Nanobody variants against a plant Enhancer of rudimentary homolog

The target was Enhancer of rudimentary homolog, a small, conserved protein, here from flowering plants (Mesangiospermae). Its binding site consisted of a short exposed strand, the loops beside it and neighbouring helices, including the one at the C-terminus. All structures and outcomes described here were computed, so every statement about binding is a prediction rather than a measurement.

Target sequence: MANRHTIILMQTSQNRATRTFMDYDSISQAMDGICGLYERKLKELNPAVRNITYDIADLYNFIDGLADMCALVYDHSVKAYLPYDRQWIKQRTFQQLKKLAH

Starting nanobody sequence: DVQLVESGGGLVQPGGSLRLSCAASGFAVSDLEVGWFRQAPGKEREFIGAIKEGDDIVFYAVSVKGRFTISRDNSKNTLYLQMNSLRPEDTAVYYCAALETDADTGEETRYWGQGTLVTVSS

Structure prediction before any mutation:
Amino acid sequence: MANRHTIILMQTSQNRATRTFMDYDSISQAMDGICGLYERKLKELNPAVRNITYDIADLYNFIDGLADMCALVYDHSVKAYLPYDRQWIKQRTFQQLKKLAH
Amino acid sequence: DVQLVESGGGLVQPGGSLRLSCAASGFAVSDLEVGWFRQAPGKEREFIGAIKEGDDIVFYAVSVKGRFTISRDNSKNTLYLQMNSLRPEDTAVYYCAALETDADTGEETRYWGQGTLVTVSS
């Protein structure tokens, strides 16, 4: 009930045909989804490597390399989706990757 | 009962290497997100890196990437931290940790080991 539906809008290259969206039931699930996109790309690029590793700089480079990206997050108090930029997404994905710490 | 027991800490000279072990019981190390943290005297606990459940992808803090390697051995139910090129600033108590997420409620429970001391000094 308190979950905030989250839509990720992105364009992966300068080609406008690469525009897409993904939607999630919560911010947490959306951040897992974005990290999963990068991790899947790592597996595809390194199919012979069993122990794929990355740090936050690697993820940030992936996000910064997208031609466009933003999030629309439902806010129950205003009953509307609020927009959040790439920097907000980067911060939230970092928080999600460090959730063991908290 | 989830338990985590670290071992392998000790005194090592700068540039040296050390391998820490974290023996897990009460869960399979492949079933939970598991990772390493450290806490230097007078400092906040610092995240080192983690392996997600069911996957071998490891996420590292920038400060240790390239020097530290996290791995797990499912047959021994043990998490490892291989530390190479050690520096005096790596001196800390090292902790392993696990995160259990309730599939129904999303409630998170975190388990910590007792810690093992690593001292890097000449």
């Amino acid at each position: 009930m308190a979950n905030r539906h989250t839509i990720i809008l992105m364009q992966t290259s300068q080609n406008r045909a690469t525009r897409t969206f993904m939607d999630y039931d919560s911010i947490s699930q959306a951040m897992d989804g974005i990290c999963g996109l990068y991790e899947r790309k790592l597996k595809e690029l390194n199919p012979a490597v069993r122990n794929i590793t990355y740090d936050i700089a690697d993820l940030y480079n992936f996000i910064d390399g997208l031609a466009d990206m933003c999030a629309l997050v439902y806010d129950h108090s205003v009953k509307a989706y609020l927009p959040y930029d790439r920097q907000w997404i980067k911060q939230r994905t970092f928080q999600q990757l460090k959730k063991l710490a908290h | 009962d989830v338990q985590l027991v670290e071992s392998g800490g000790g005194l090592v000279q700068p540039g040296g290497s050390l391998r820490l072990s974290c023996a897990a019981s009460g869960f399979a190390v492949s079933d939970l997100e598991v990772g390493w943290f450290r806490q230097a005297p007078g400092k906040e606990r610092e995240f080192i890196g983690a392996i997600k459940e069911g996957d071998d992808i490891v996420f590292y803090a920038v400060s240790v990437k390239g020097r530290f390697t996290i791995s797990r051995d499912n047959s021994k139910n043990t998490l490892y931290l291989q530390m190479n090129s050690l520096r005096p600033e790596d001196t800390a108590v090292y902790y392993c940790a696990a995160l259990e997420t309730d599939a129904d409620t999303g409630e998170e429970t975190r388990y910590w080991g007792q810690g093992t001391l690593v001292t890097v000094s000449s």

Residues are numbered sequentially along each chain, not by an antibody scheme. In the starting model, binder V58 and Y60 formed backbone hydrogen bonds with the target strand at I52 and Y54. Between them, binder F59 lay against a largely hydrophobic patch, while binder K52 and D55 in CDR2 formed salt bridges with target E39 and K43. Framework and CDR3 residues met the target's C-terminal end around L100. Each candidate was made from, and compared with, the best design at that point, called the parent.

V58→I had essentially no effect on predicted binding. This CDR2 residue kept its backbone hydrogen bonds with target I52 and Y54, and the larger side chain reached target T53. Binder D56 also gained a backbone hydrogen bond with target I52. Valine and isoleucine both suit strands, which may explain the tolerance, but the added contacts brought no clear benefit and the starting design remained the parent.

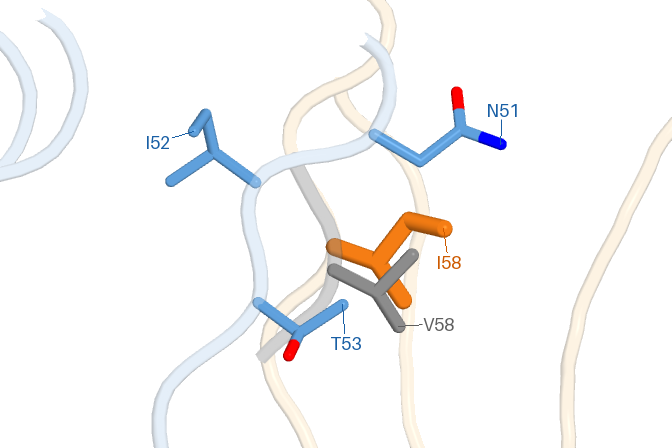
V58→I beside target N51, I52 and T53, with the old side chain in gray, the new one in orange and target residues in blue. In every panel, a dashed line is a polar contact in that particular model; some don't hold up in repeat predictions, and the text doesn't count them.

Relative to the parent, I57→L with R110→W greatly weakened the predicted association. Binder I57 in CDR2 had rested against target E39, K43 and Y54, while R110 in CDR3 had hydrogen-bonded to the backbone of target K99 and L100. The candidate could not be placed reliably. A rigid tryptophan probably could not reproduce arginine's bonds, although either mutation could have caused the loss.

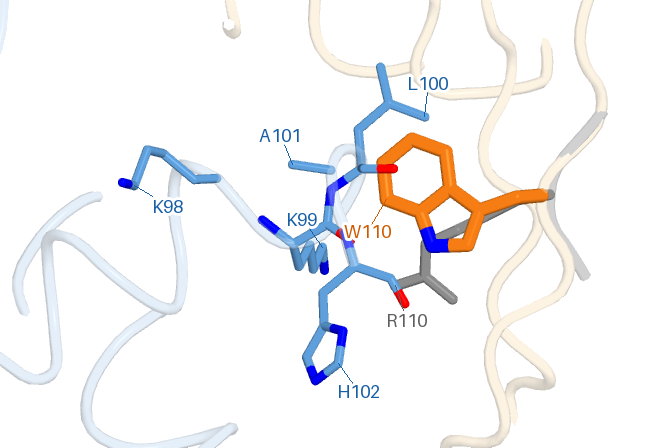
R110→W laid onto the parent's pose, with target K98, K99, L100, A101 and H102.

The complex bearing D56→Q and R110→E was predicted to be much looser than the parent's, and its arrangement was uncertain. Binder D56 in CDR2 had only grazed target R50, N51 and I52, so R110 had more to lose. Backbone carbonyls at the end of a helix favor positive hydrogen-bond donors, making glutamate a plausible, though unisolated, cause.

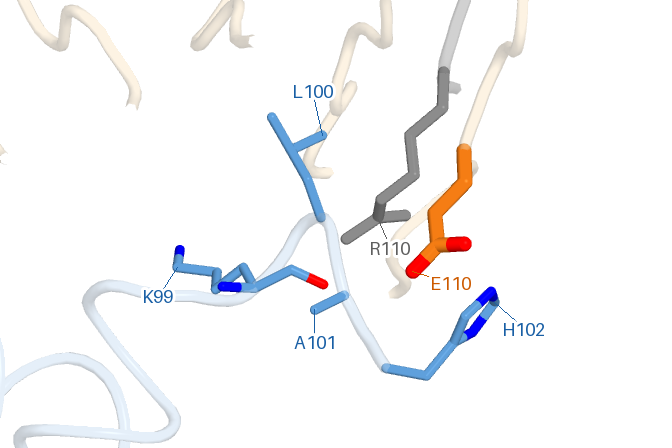
R110→E near target K99, L100, A101 and H102.

For D56→E with F59→M, the predicted binding outlook was strongly negative. The ring of binder F59 in CDR2 had touched target Y54, D55, I56, F94 and L97, bridging the strand region and the C-terminal helix. No dependable model of the new complex emerged. Losing that ring seemed likelier to matter than lengthening the peripheral acid at binder position 56.

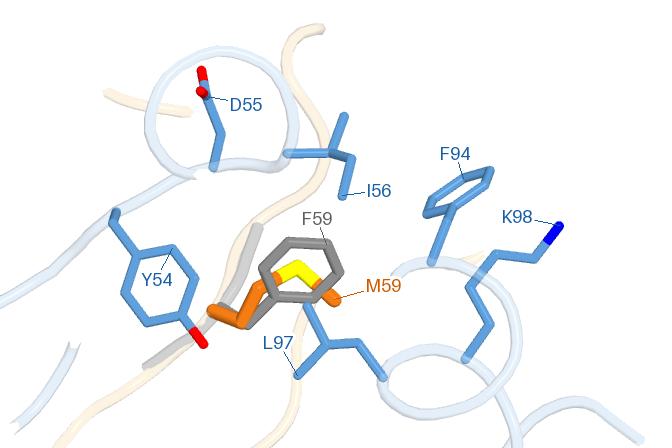
F59→M among target Y54, D55, I56, F94, L97 and K98.

F59→M alone was scored as a large predicted loss, again without a trustworthy pose. This mutation was therefore enough to account for the preceding result. Methionine is hydrophobic, but its thin, flexible chain probably could not replace the broad ring against target Y54, F94 and L97.

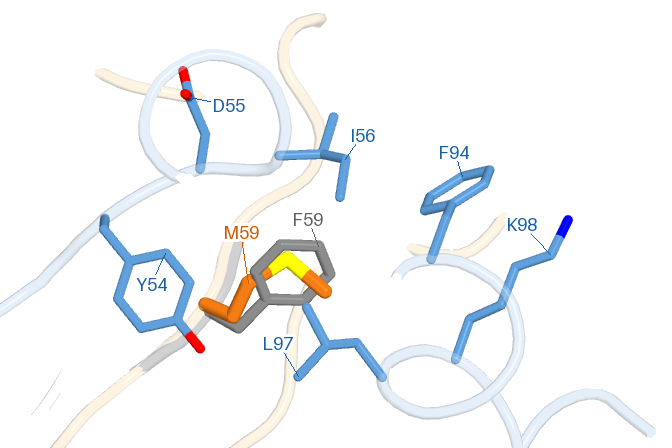
The single mutation F59→M, with target Y54, D55, I56, F94, L97 and K98.

D55→L with V58→H sharply weakened predicted binding and left the binder's placement unresolved. Leucine removed the charge that binder D55 had paired with target K43. Histidine put a polar ring where binder V58 had aligned with the target strand, possibly disturbing the backbone pairing. The two effects could not be separated.

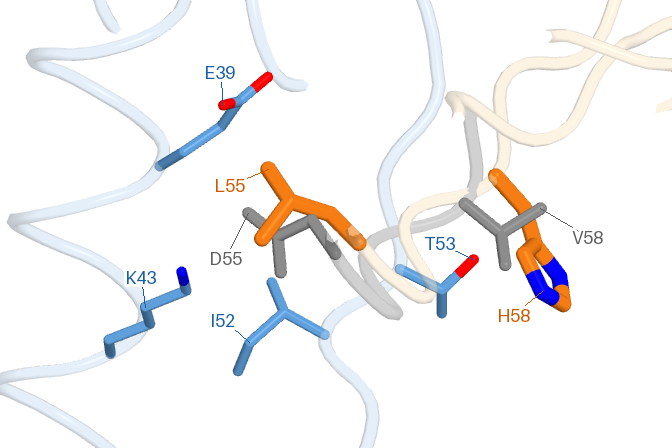
V58→H and D55→L near target E39, K43, I52 and T53.

Relative to the parent, D56→L weakened the modelled association. The aspartate's faint contacts with target R50, N51 and I52 did not explain this, and there was no reliable new pose to inspect. One possibility is that a small polar residue suited this part of the binder's CDR2 loop better than leucine.

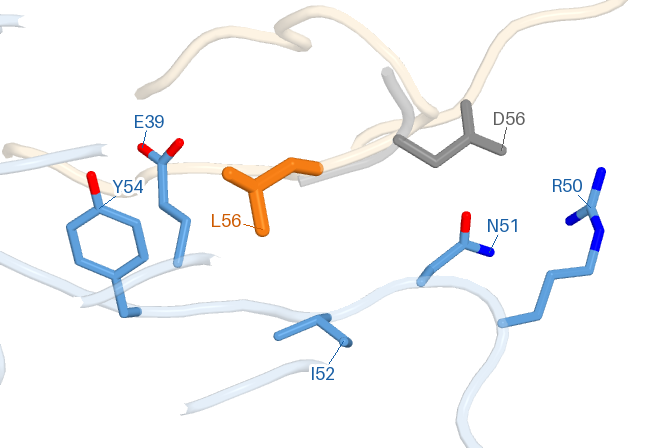
D56→L with target E39, R50, N51, I52 and Y54.

The complex bearing S30→R and D56→N was predicted to be tighter than the parent's. Where the aspartate had hardly engaged, binder N56 lay against target N51, hydrogen-bonded to it and made a backbone hydrogen bond with target I52. An amide can both donate and accept hydrogen bonds, which suits an asparagine partner. Binder position 30 in CDR1 had no stable target contact before or after, so N56 was the likelier contributor, though it was not tested alone. Both mutations were carried forward.

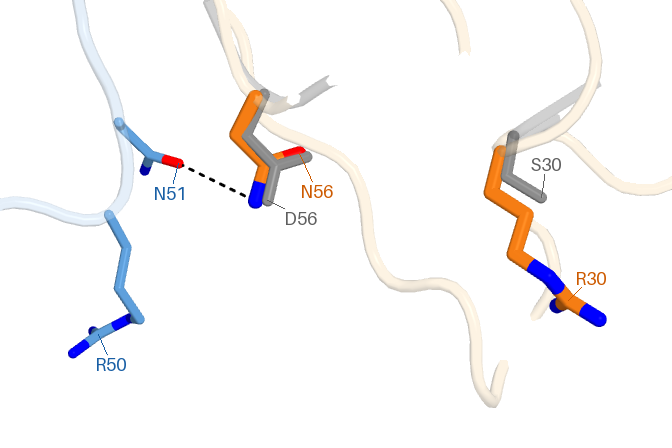
D56→N and S30→R, with target R50 and N51.

For K52→N with N56→F, the computed outlook was negative. Binder position 52 exchanged its salt bridge with target E39 for a hydrogen bond. Binder F56 gave up the asparagine's hydrogen bonds and leaned on target E39, L42, K43, I52 and Y54. The pose shifted: binder I57 left target E39 and K43, binder F47 moved from target K98 to L100 and A101, and binder E33 reached target L100. The new packing apparently did not repay what was displaced.

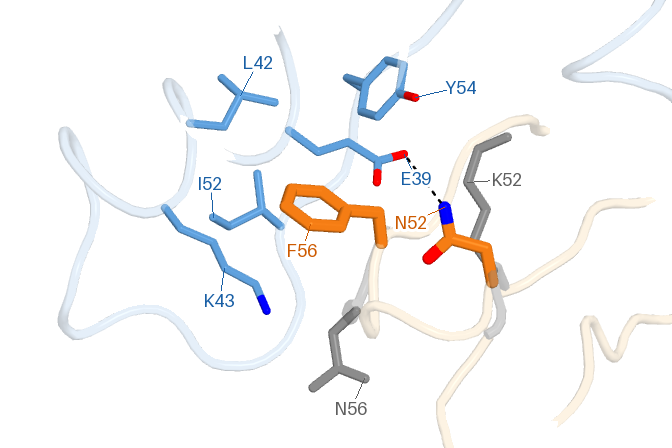
N56→F and K52→N, with the old binder laid onto the new pose, beside target E39, L42, K43, I52 and Y54.

K52→D with R110→D came out as a large predicted loss, with no credible placement on the target. Both mutations reversed a positive charge. In the parent's geometry, binder D52 would face the like-charged target E39, and binder D110 could not donate arginine's hydrogen bonds to the backbone of target K99 and L100. Either change might have been sufficient.

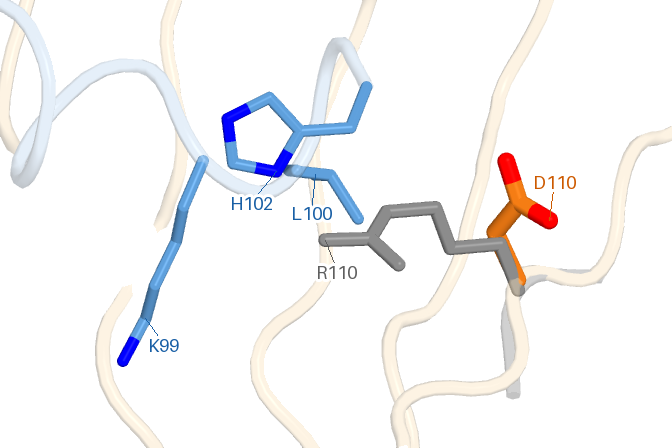
R110→D laid onto the parent's pose, with target K99, L100 and H102.

D55→E improved predicted binding. The binder kept its salt bridge with target K43, now through a side chain one methylene longer, and elsewhere binder E33 in CDR1 gained a salt bridge with target K99. The extra reach may have let the binder satisfy both charge pairs at once. This candidate became the parent.

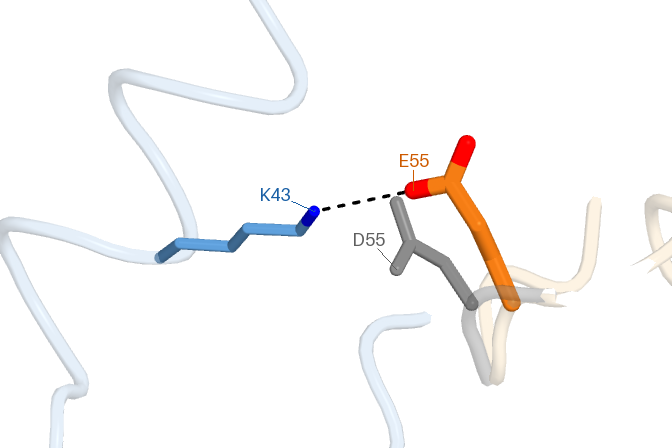
Binder D55→E beside target K43.

Relative to that parent, N56→S with A97→L greatly weakened the predicted association. Serine hydrogen-bonded to the backbone of target R50 but lost the asparagine's contact with target N51 and its backbone bond with target I52. In CDR3, binder L97 still touched target L100, as alanine had, but framework F37 lost contact with target L100 and A101. The bulkier leucine may have crowded it away, although neither mutation was tried separately.

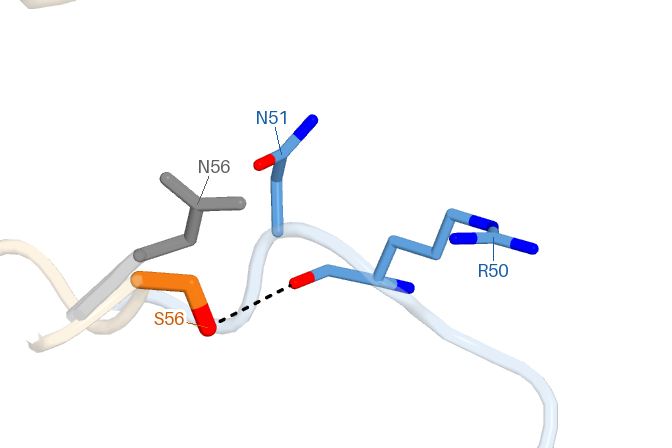
N56→S near target R50 and N51.

The complex bearing K52→A and F59→L was expected to be far looser than the parent's, and it could not be modelled with confidence. Alanine removed the charge that had paired with target E39, while leucine removed the aromatic ring from the patch around target Y54 and F94.

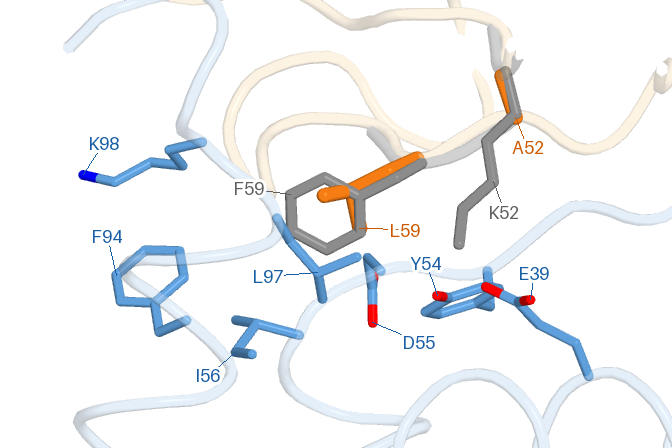
F59→L and K52→A laid onto the parent's pose, with target E39, Y54, D55, I56, F94, L97 and K98.

For G35→L with I57→V, the predicted outlook was strongly negative, and no convincing pose was found. Binder G35 in CDR1 had just brushed target L100, and adding a side chain there may have obstructed that residue. Valine shortened binder I57, which in this parent met target E39, K43 and I52. Crowding, lost packing or both could have been responsible.

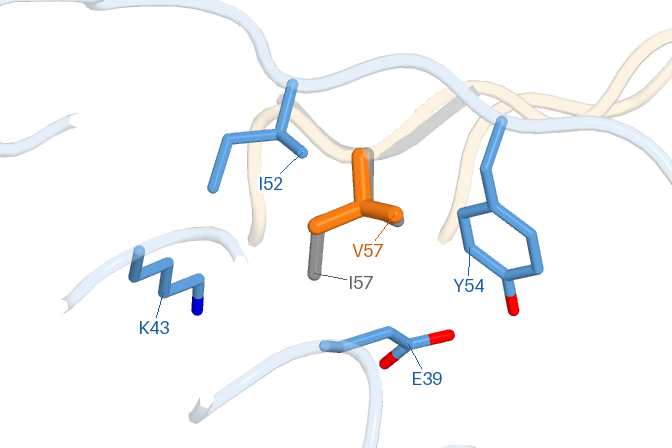
I57→V with target E39, K43, I52 and Y54.

F59→L alone registered a large predicted loss. No reliable arrangement replaced the ring's contacts with target Y54, D55, I56, F94 and L97, even with binder K52 intact. Together with the methionine result, this suggested that the patch needed phenylalanine's size and flat shape as well as its hydrophobicity.

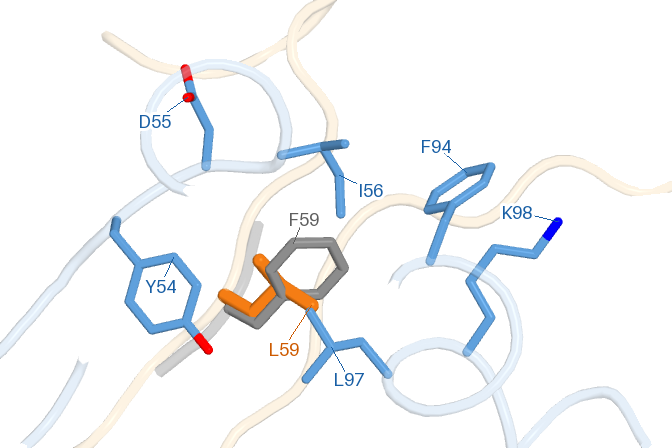
F59→L among target Y54, D55, I56, F94, L97 and K98.

I57→L severely weakened predicted binding and left the new contacts undetermined. Leucine has the same atoms as isoleucine but branches one carbon farther from the backbone. That may have spoiled the fit against target E39, K43 and I52, or made the binder's strand less stable. It also meant that the earlier loss with I57→L and R110→W could not be assigned to tryptophan alone.

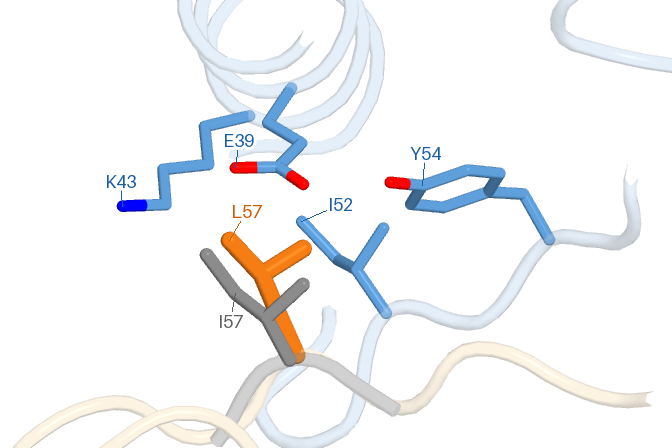
I57→L with target E39, K43, I52 and Y54.

Relative to the parent, V34→M with V58→I greatly strengthened the predicted association. Binder I58 kept valine's backbone bonds with target I52 and Y54 and its contact with T53, and now also reached target N51. Binder N56 regained a hydrogen bond to that same residue. Binder position 34 in CDR1 only skimmed target L100 before and after. Since V58→I had been neutral in the starting design, the gain may have depended on the intervening mutations, on an indirect effect of M34, or on both. The pair was carried forward.

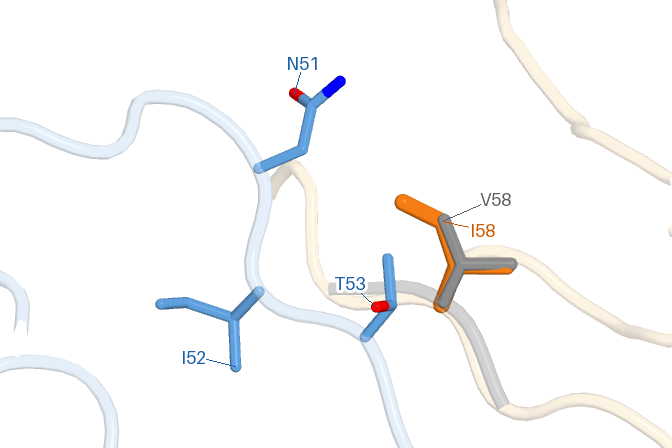
V58→I beside target N51, I52 and T53.

The complex bearing I57→H and R110→H was predicted to be looser than the parent's. Binder H57 retained contact with target E39 and I52 and added a hydrogen bond to E39, but binder E55 lost its salt bridge with target K43. Binder H110 touched target L100 and H102 and kept the hydrogen bond to the L100 backbone, while losing the one to K99. The histidines thus appeared to be only partial substitutes.

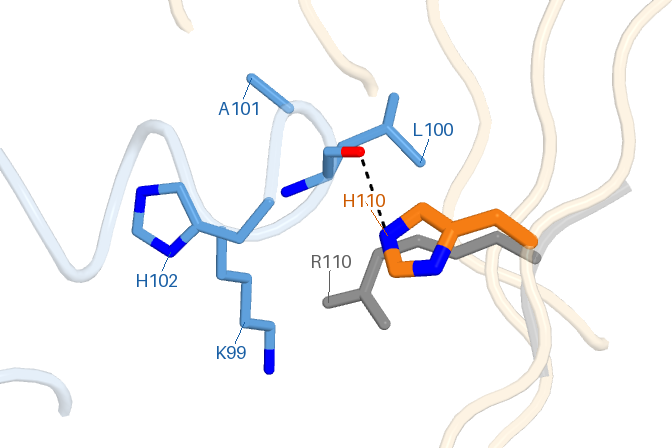
R110→H near target K99, L100, A101 and H102.

The best design overall carried S30→R, V34→M, D55→E, D56→N and V58→I. It ranked far above the start in predicted binding, and its interface was modelled with confidence.

Final nanobody sequence: DVQLVESGGGLVQPGGSLRLSCAASGFAVRDLEMGWFRQAPGKEREFIGAIKEGENIIFYAVSVKGRFTISRDNSKNTLYLQMNSLRPEDTAVYYCAALETDADTGEETRYWGQGTLVTVSS

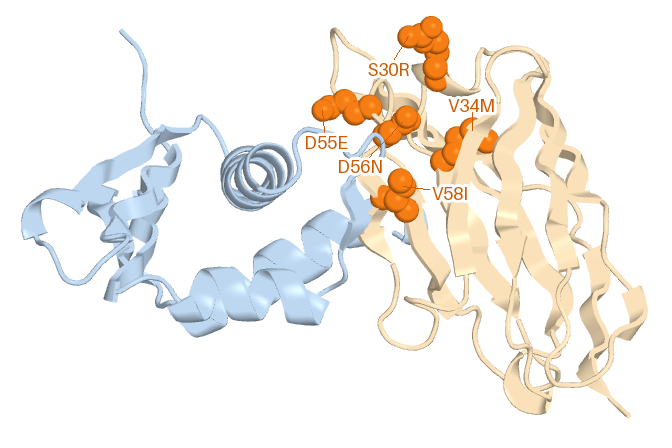
The whole final complex, with the target in pale blue, the binder in pale orange and side chains that differ from the start as orange spheres.

For this target, the predictions favored a binder that paired its backbone with the target strand at I52 and Y54, using a β-branched residue at position 58 together with Y60. Binder F59 and I57 had the clearest side-chain requirements: phenylalanine for the patch around target Y54, F94 and L97, and isoleucine beside target E39. The best combination also placed binder N56 and I58 against target N51. Binder R30 and M34 accompanied gains, but their own contributions remained unknown.

Around that core, the predictions favored complementary charges, with binder K52 facing target E39, glutamate rather than aspartate at binder position 55 facing target K43, and binder E33 facing target K99. At the target's C-terminal end, they favored keeping binder R110 as a donor to the backbone and small residues at binder positions 35 and 97, near where F37 met target L100. The evidence for binder positions 35, 52, 97 and 110 came only from paired mutations. The changes to avoid were removing or reversing the interface charges, adding bulk near target L100, putting a hydrophobic residue at binder position 56, and assuming that a similar hydrophobic side chain could stand in for I57 or F59.